The target here is a DUF4911 domain-containing protein from Bacteroidota, and the sequence shown may be just one domain of it. The binder is an antibody Fv, one heavy and one light variable domain.

Target: MRLIEFKAVDKYENEYLIFINPEHIESIYTVTNKSRIAISLVSGNPVEVKHTLEEVMKKLSINVESTDYKRTDKEH

Starting binder: VH: EVQLVESGGGLVQPGRSLTLSCGASGFIFRNNSMHWVRQAPGKGLEWVSGIKHGSNERGYADSVKGRFIISRDNAKNSLYLHMRSLTAEDTALYYCAKILITREIIIFSLYYWGQGTLVTVSS VL: QSVLTQPPSVSAAPGQKVAISCSGSTSTIGGRNVSWYQQFPGTAPKLLLYDNNRRPSGIPDRFSGSKSGTSATLGITGLQTGDEAVYFCSTRETPPARYLFGGGTKLTVL

Predicted complex (target, then binder):
Amino acid sequence: MRLIEFKAVDKYENEYLIFINPEHIESIYTVTNKSRIAISLVSGNPVEVKHTLEEVMKKLSINVESTDYKRTDKEH
Amino acid sequence: EVQLVESGGGLVQPGRSLTLSCGASGFIFRNNSMHWVRQAPGKGLEWVSGIKHGSNERGYADSVKGRFIISRDNAKNSLYLHMRSLTAEDTALYYCAKILITREIIIFSLYYWGQGTLVTVSS
Amino acid sequence: QSVLTQPPSVSAAPGQKVAISCSGSTSTIGGRNVSWYQQFPGTAPKLLLYDNNRRPSGIPDRFSGSKSGTSATLGITGLQTGDEAVYFCSTRETPPARYLFGGGTKLTVL
């Protein structure tokens, strides 16, 4: 079992280290209005991390891809 | 725009073989895990097979294991399903599908689907 | 294989609300997040909800979801005739990554 280290934050903005089994990740998304990434786990509690989405993808060996380049800037 | 276009379906006799193709565009194919999902006429959805990016690790539903082989050609942006020993229970519309990966979100549920290619196994 | 059980059909009038259930087990819904798909006749499935209750971009908020124990529920309020479709629940298993679907529920809007 391979665990991947992330720098996370709690709701009080305290940083901590968390080790995540990538097979337990259900989704990864940008937290609205906070420029922060949340990792949703099978345990049900999302973890907010201090990494960009690209950094999270690299740690998970998920290469960046152009599945839909209709960026948020096109949603104005 | 992500596009998935299946082809290769048709009418075949039981016991014969058929190869399905899925042409992909609008994303970096080699970096994406790909899946086949089928739907028998008037019935529900059944995941058939998946192939991971990079490693070519493959998975199969019990109903097709040993008979079907998933493969990919990253140079041609193409996904394949090689089906052998077909039976009437394999009659279905076959979709290729993938998850959503954008600059803002990754959803590990199947998000993009083609329109499907119909396989009919009948005497 | 594991089974996700849905009622075969449900119906309600325009403007009303409906709930579509999905029953599983501790190894399916009990241990996994649930997705929901909408399928109109002759078209591919469309992801309606993921992570139990989250909506992809473009899905109106009258579609909602919940999960409790080994069961999940899709809720639809303000029913429109255009909501008439088949709805599937789904979970993901790992490893290897694979997908399990319910049998589908046909929604009729009368």

The site combines strand residues Glu26 to Thr30 and Ser40 to Leu41, helix residues such as Leu53, Glu54 and Met57, and the stretch from Ser61 to Arg71. It offers greasy side chains (Ile25, Ile28, Met57, Ile62) among several acids (Glu23, Glu26, Glu54, Glu65, Asp68). In the starting model, the heavy-chain CDR-H3 runs along the target strand, with Glu104, Ile106 and Phe108 making backbone-to-backbone hydrogen bonds to Thr30, Ile28 and Glu26. The light chain covers the area around Glu26, Ser27 and Ser40. Residue numbers simply count along each chain, so they are not standard antibody numbering. All structures and all verdicts on binding below are computed, not measured in a lab.

The first step puts leucine in place of heavy-chain Arg103, in CDR-H3. Predicted binding is about the same, so the baseline stays as it is. The arginine lies against the target's Arg71, a pairing of like charges. Leucine rests on Thr67 instead, and heavy-chain Asn32 gains a hydrogen bond to the backbone of Ser66, while heavy-chain His53 loses its bond to the backbone of Ser61. Relief from the like charge may be offset by what is lost.

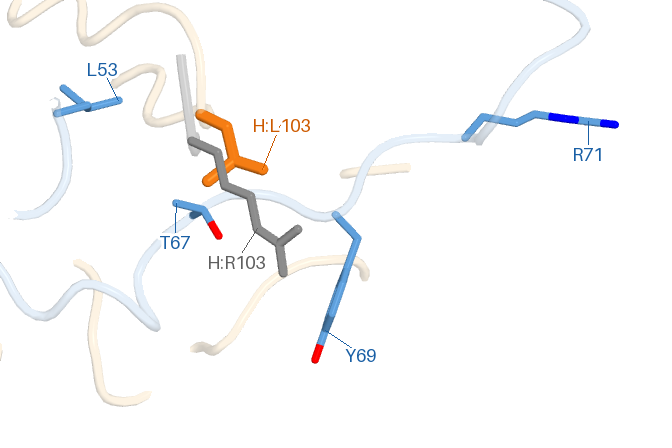
Leucine (orange) in place of heavy-chain Arg103 (gray), with target residues Leu53, Thr67, Tyr69 and Arg71 in blue. In every panel, a dashed line is a polar contact in that particular model; the text goes by what most predictions agree on, which may be fewer bonds.

Next come two light-chain replacements together: tryptophan in place of Tyr50 and glutamate in place of Asp51. The pair ranks worse, and neither is kept. In the baseline Tyr50 lies against Ser27 of the target, and Asp51 hydrogen-bonds to Ser27 and Ser40 despite sitting near the acidic Glu26. The model does not place either new side chain reliably, so their contacts can't be read. Both replacements are larger, and crowding is a possible reason, but the two effects can't be separated.

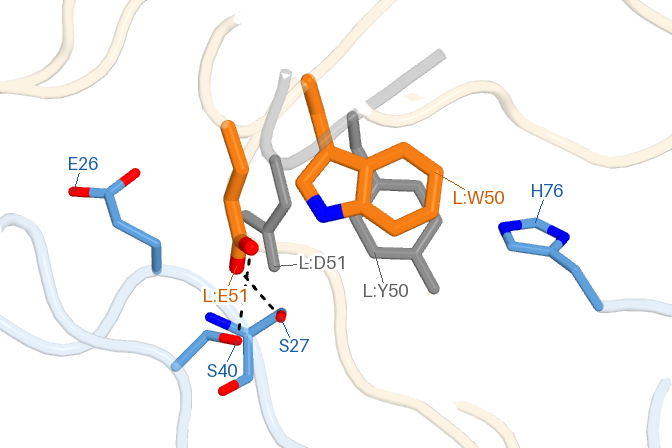
Light-chain tryptophan in place of Tyr50 and glutamate in place of Asp51, near target residues Glu26, Ser27, Ser40 and His76.

Another double replacement, this time in CDR-H3, puts leucine in place of both heavy-chain Ile101 and heavy-chain Arg103. This version is expected to be a weaker binder, and the baseline is unchanged. Ile101 only grazes Met57, Ile62 and Thr67 of the target, and Arg103 still sits by Arg71. Neither leucine gets a trustworthy position in the model, so the contacts don't explain the drop. Leucine at 103 alone is roughly neutral in this same baseline, which makes the change at 101, or the combination, the likelier source.

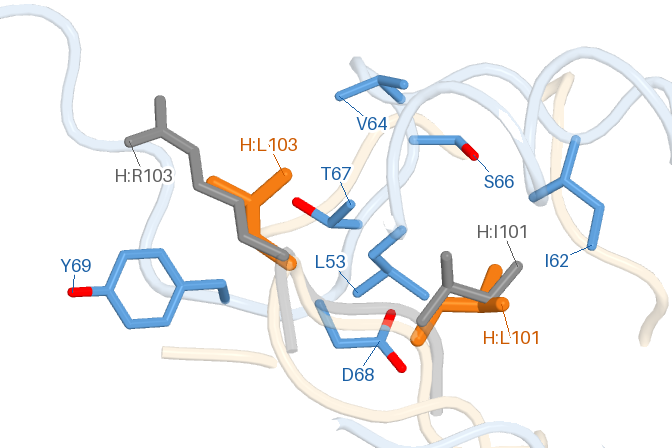
Leucine in place of heavy-chain Ile101 and Arg103, with target residues including Leu53, Ile62, Thr67 and Asp68.

Histidine in place of light-chain Asn33, in CDR-L1, is predicted to stabilize the complex, and it becomes part of the baseline. The asparagine merely lies against Glu26 of the target. The histidine keeps that contact, adds Val42, and its side chain hydrogen-bonds to the backbone of Leu41, while its own backbone bonds to Glu26. A larger ring that is still polar plausibly suits this mixed patch. The gain comes even though heavy-chain His53 and Arg103 lose their listed contacts with Ser61 and Arg71.

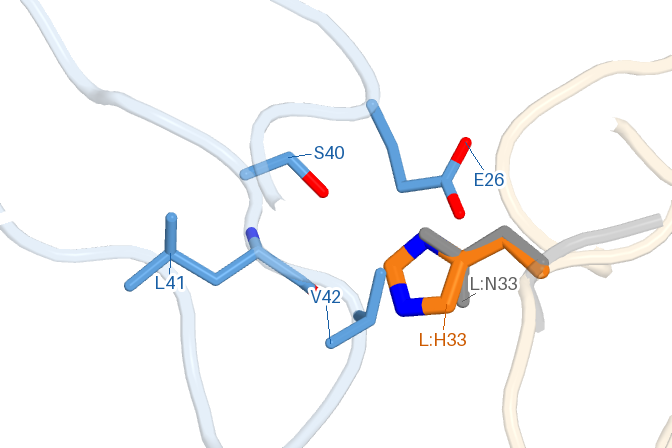
Histidine in place of light-chain Asn33, beside target residues Glu26, Ser40, Leu41 and Val42.

Arginine in place of heavy-chain Ser109, late in CDR-H3, comes next. It ranks better and is carried forward. The serine has no steady contact with the target, whereas the arginine forms a salt bridge with Glu26. Opposite charges meeting there are the likely reason. Elsewhere, heavy-chain Arg103 now lies against Thr67, and light-chain Pro95 against Glu23.

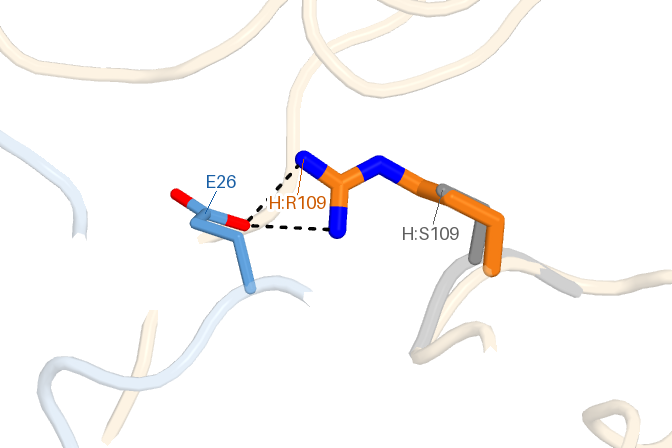
Arginine in place of heavy-chain Ser109, with target residue Glu26.

Two positions earlier in the same loop, tyrosine goes in place of heavy-chain Ile107. Predicted binding is much weaker, and the isoleucine stays. That is a large effect for a residue that only brushes Glu26 and Ser27, and the tyrosine has no steady contact at all. The visible losses are farther off: heavy-chain Val2 and Tyr112 come away from Asp68, and Gly26 loses its backbone pairing with Tyr69. The bulkier, more polar side chain may disturb the loop, though the contacts don't prove it.

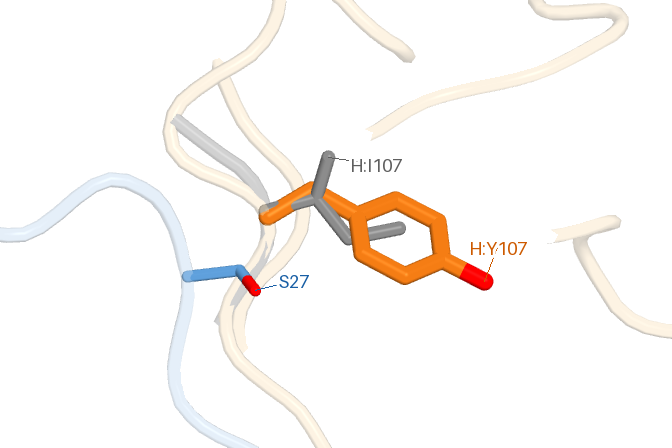
Tyrosine in place of heavy-chain Ile107, near target residue Ser27.

The following step changes both neighbors of that residue: proline in place of heavy-chain Ile106 and tryptophan in place of heavy-chain Phe108. Together they rank far worse, and the baseline keeps the originals. Ile106 pairs with Ile28 of the target through the backbone and packs against Ile28 and Met57. Phe108 pairs with Glu26 and covers Ile25, Ile28 and Ile62. The model is unsure where either new residue goes. Proline has no backbone N–H to offer, which could cost the pairing at 106, but the share due to tryptophan is unknown.

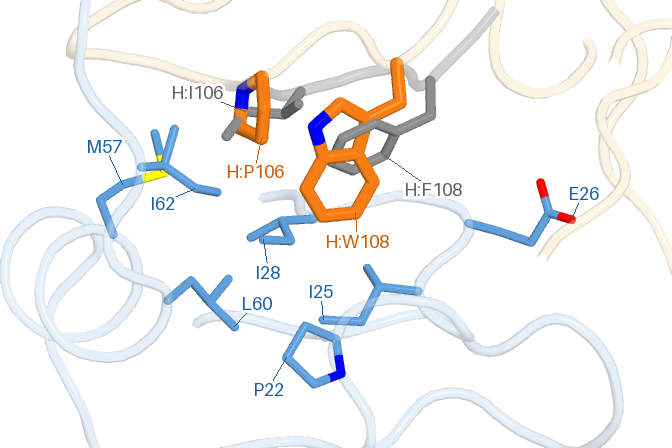
Proline in place of heavy-chain Ile106 and tryptophan in place of Phe108, with target residues including Ile25, Glu26, Ile28, Met57 and Ile62.

Isoleucine in place of heavy-chain Phe108 tests that position by itself. This, too, is predicted to destabilize the complex severely, so phenylalanine remains. The backbone bond to Glu26 survives, as does packing on Ile25 and Glu26, but contact with Ser27, Ile28 and Ile62 disappears. Isoleucine is greasy too, so the likely problem is size: it is too small to cover what the aromatic ring covers.

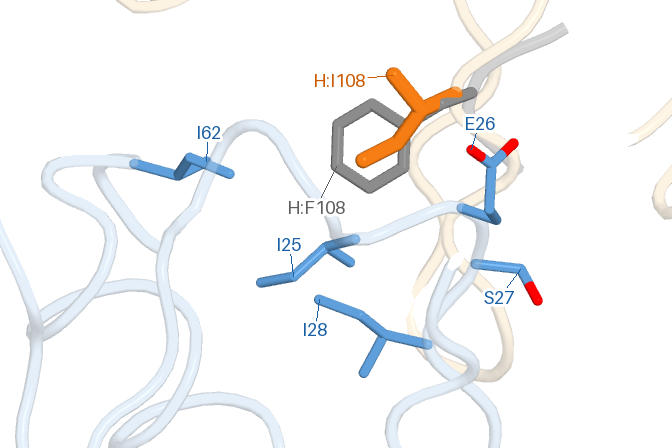
Isoleucine in place of heavy-chain Phe108, with target residues Ile25, Glu26, Ser27, Ile28 and Ile62.

In CDR-L1, asparagine in place of light-chain Thr28 gives stronger predicted binding and joins the baseline. Neither residue has a steady contact with the target. The one recorded gain is nearby, where light-chain Arg32 picks up a hydrogen bond to the backbone of Glu23. The effect may therefore be indirect, but the contacts give no firm explanation.

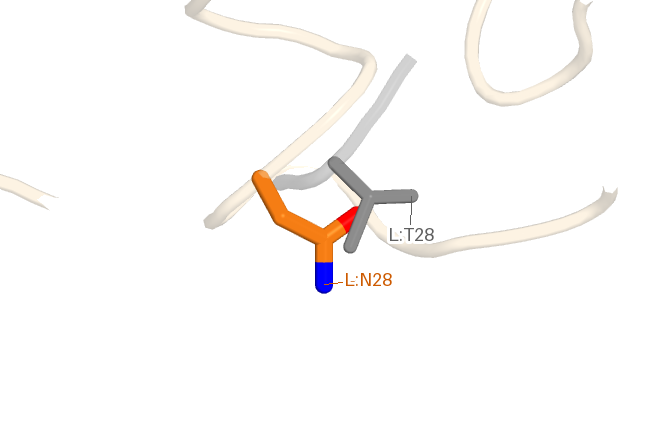
Asparagine in place of light-chain Thr28, with no target residue close enough to be drawn.

Moving to CDR-H1, asparagine in place of heavy-chain Arg30 makes no real difference to the ranking, and the arginine stays. Neither side chain holds a steady contact. Around them, heavy-chain Ile28 reaches Ser66 and His53 regains its hydrogen bond to the backbone of Ser61, but heavy-chain Asn31 loses a backbone bond to Ser66 and light-chain His33 loses its bond to the backbone of Val42. These shifts seem to balance out.

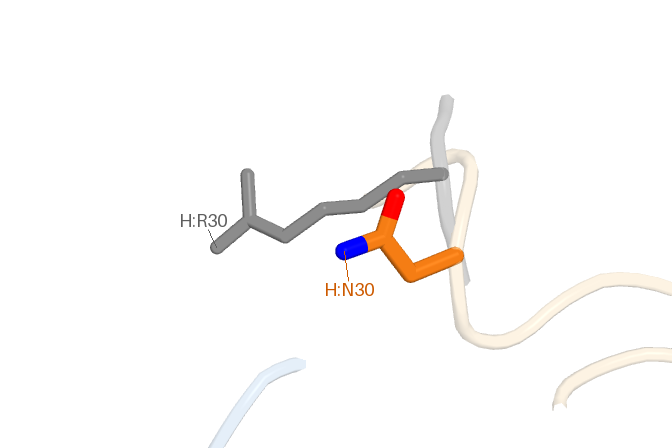
Asparagine in place of heavy-chain Arg30, with no target residue close enough to be drawn.

Arginine in place of heavy-chain Ile101 ranks worse and is dropped. In the current baseline, Ile101 packs against Ser66 and Thr67 of the target and makes backbone hydrogen bonds with Asp68. With arginine the whole pose shifts, the bonds to Asp68 go, and only glancing contact with Met57, Ile62, Asn63 and Ser66 is left. Heavy-chain Val2 and Ile28 also lose their packing. A long charged side chain is probably a poor fit for a spot that includes Met57 and Ile62.

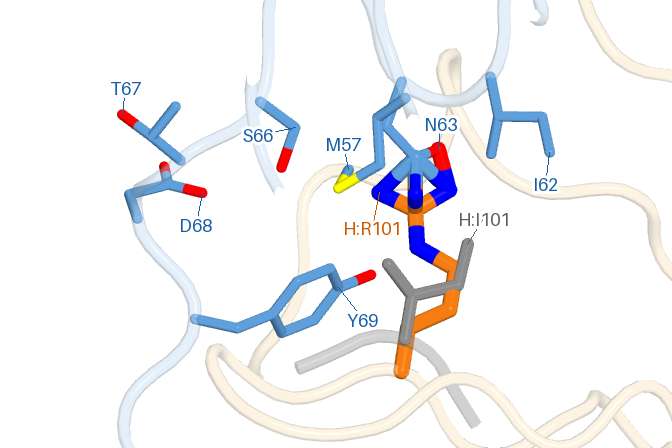
Arginine in place of heavy-chain Ile101, with target residues including Met57, Ile62, Ser66, Thr67 and Asp68.

With leucine in place of heavy-chain Asn32, predicted binding hardly moves, and the asparagine is retained. Asn32 has only light contact with Ser66 and Asp68. Leucine settles on Ser66, and heavy-chain Ile101 additionally touches Met57. The extra greasy contact falls on a small polar residue, which may be why it buys so little.

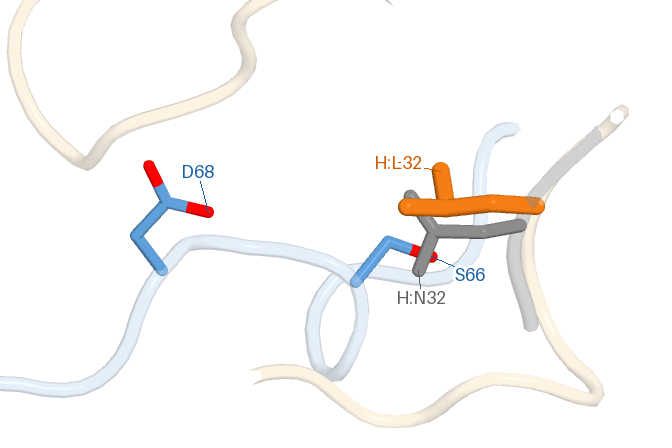
Leucine in place of heavy-chain Asn32, with target residues Ser66 and Asp68.

A further double replacement puts valine in place of heavy-chain Phe29 and leucine in place of heavy-chain Ile101. The pair is expected to be a stronger binder, and both changes enter the baseline. Position 29 has no steady contact before or after. Leu101 keeps the packing on Ser66 and Thr67 and the backbone bonds with Asp68, and adds Ile62. Heavy-chain Lys52 also gains a salt bridge with Glu23, and His53 packs on Ile62, while Asn31 loses its contacts with Asn63 and Ser66. Better greasy contact at Ile62 may help, but the credit can't be divided between the two changes.

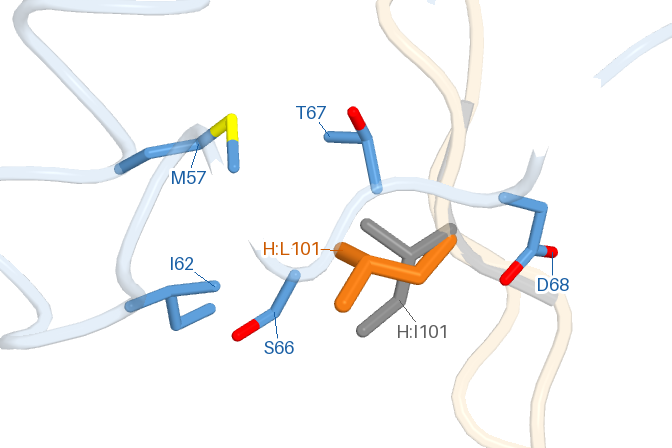
Leucine in place of heavy-chain Ile101, with target residues Met57, Ile62, Ser66, Thr67 and Asp68.

Valine in place of heavy-chain Ile28, in CDR-H1, leaves the ranking about level, so isoleucine is kept. The isoleucine packs against Glu65 and the valine against Ser66, and light-chain Pro96 gains contact with Glu23. The two side chains are close in size and equally greasy, which fits the flat result.

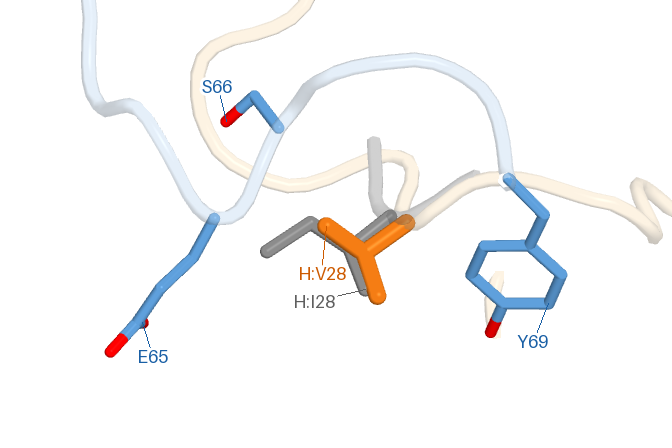
Valine in place of heavy-chain Ile28, with target residues Glu65, Ser66 and Tyr69.

Phenylalanine in place of heavy-chain Leu101 is then combined with leucine in place of heavy-chain Arg103. The combination ranks worse, and the baseline holds. Phe101 retains every contact of Leu101 and adds Met57. Arg103, however, now forms a salt bridge with the target's Glu54, and its leucine replacement keeps only the packing on Thr67. Losing that charge pair is a reasonable suspect, although the phenylalanine can't be cleared.

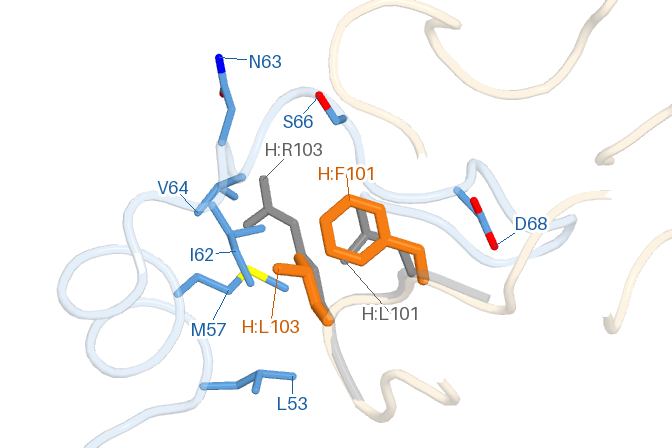
Phenylalanine in place of heavy-chain Leu101 and leucine in place of Arg103, with target residues including Met57, Ile62, Ser66 and Asp68.

Leucine in place of heavy-chain Ile105 comes out even with the baseline and is not adopted. Both residues pack on the target's Tyr29. They are greasy side chains of the same size, so similar results make sense.

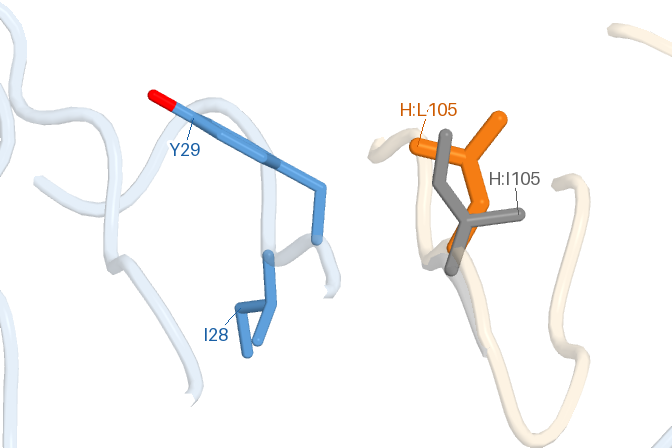
Leucine in place of heavy-chain Ile105, with target residues Ile28 and Tyr29.

Histidine in place of heavy-chain Ile106 is predicted to weaken binding greatly, and isoleucine stays. On paper the histidine keeps everything: the backbone pairing with Ile28 and the packing on Ile28 and Met57. Losses appear around it, including the Glu104 backbone bond to Thr30, the Phe108 contact with Ile62 and the light-chain His33 bond to the backbone of Val42. The likely reason is polarity, since a histidine is less at home than isoleucine against such greasy neighbors.

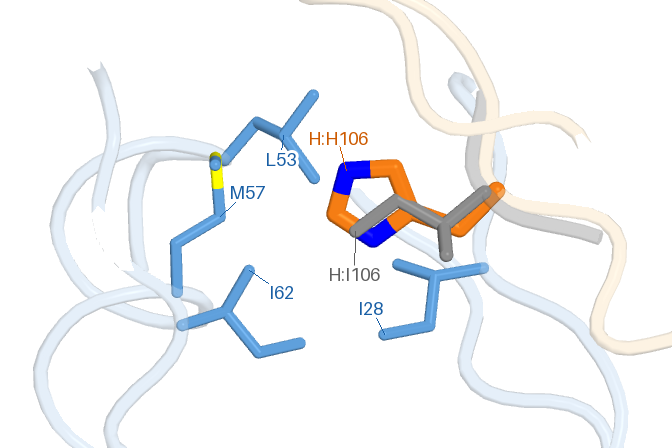
Histidine in place of heavy-chain Ile106, with target residues Ile28, Leu53, Met57 and Ile62.

The best design overall is therefore the baseline with five replacements: histidine at light-chain 33, asparagine at light-chain 28, and arginine, valine and leucine at heavy-chain 109, 29 and 101. Its predicted binding is far stronger than that of the starting design.

Final binder: VH: EVQLVESGGGLVQPGRSLTLSCGASGFIVRNNSMHWVRQAPGKGLEWVSGIKHGSNERGYADSVKGRFIISRDNAKNSLYLHMRSLTAEDTALYYCAKILLTREIIIFRLYYWGQGTLVTVSS VL: QSVLTQPPSVSAAPGQKVAISCSGSTSNIGGRHVSWYQQFPGTAPKLLLYDNNRRPSGIPDRFSGSKSGTSATLGITGLQTGDEAVYFCSTRETPPARYLFGGGTKLTVL

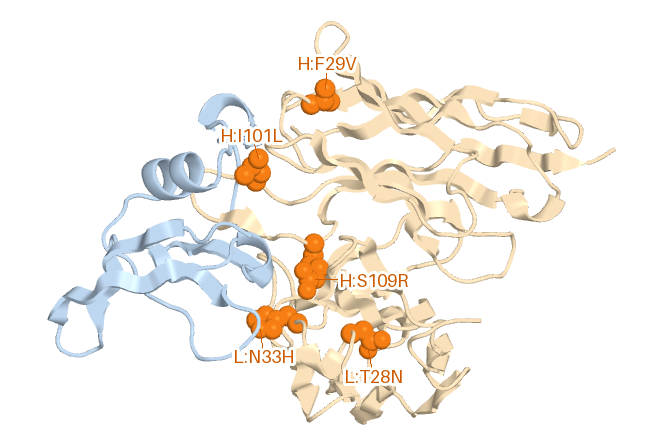
The whole final complex, with the target in pale blue, the binder in pale orange and the side chains that differ from the start as orange spheres.

As for what this target wants, the predictions favor a greasy CDR-H3 core laid along the strand from Glu26 to Thr30. Heavy-chain 106 should stay isoleucine: histidine there is heavily penalized, and proline fails in a pair. Position 108 favors phenylalanine, since isoleucine covers too little; tryptophan was only tried alongside that proline, so it remains uncertain. Isoleucine is also favored at 107, despite its slight contact. Position 101 appears to want a greasy side chain rather than arginine, but leucine there did well in one pair and poorly in another, so its value depends on context.

Around that core, the predictions favor side chains that answer the target's acids. Arginine at heavy-chain 109 meets Glu26, and in the final model Lys52 meets Glu23, Lys98 meets Asp68 and Arg103 meets Glu54. Arg103 looks worth keeping once that last pairing exists, though no step tests it alone in that setting. On the light chain, histidine at 33 suits the polar and greasy mix of Glu26, Leu41 and Val42, and Tyr50 and Asp51 are best left together. Heavy-chain 28, 30, 32 and 105 tolerate the changes tried, so they offer freedom more than gain. The main things to avoid are polar or undersized replacements in the CDR-H3 core, and a long charged side chain at 101.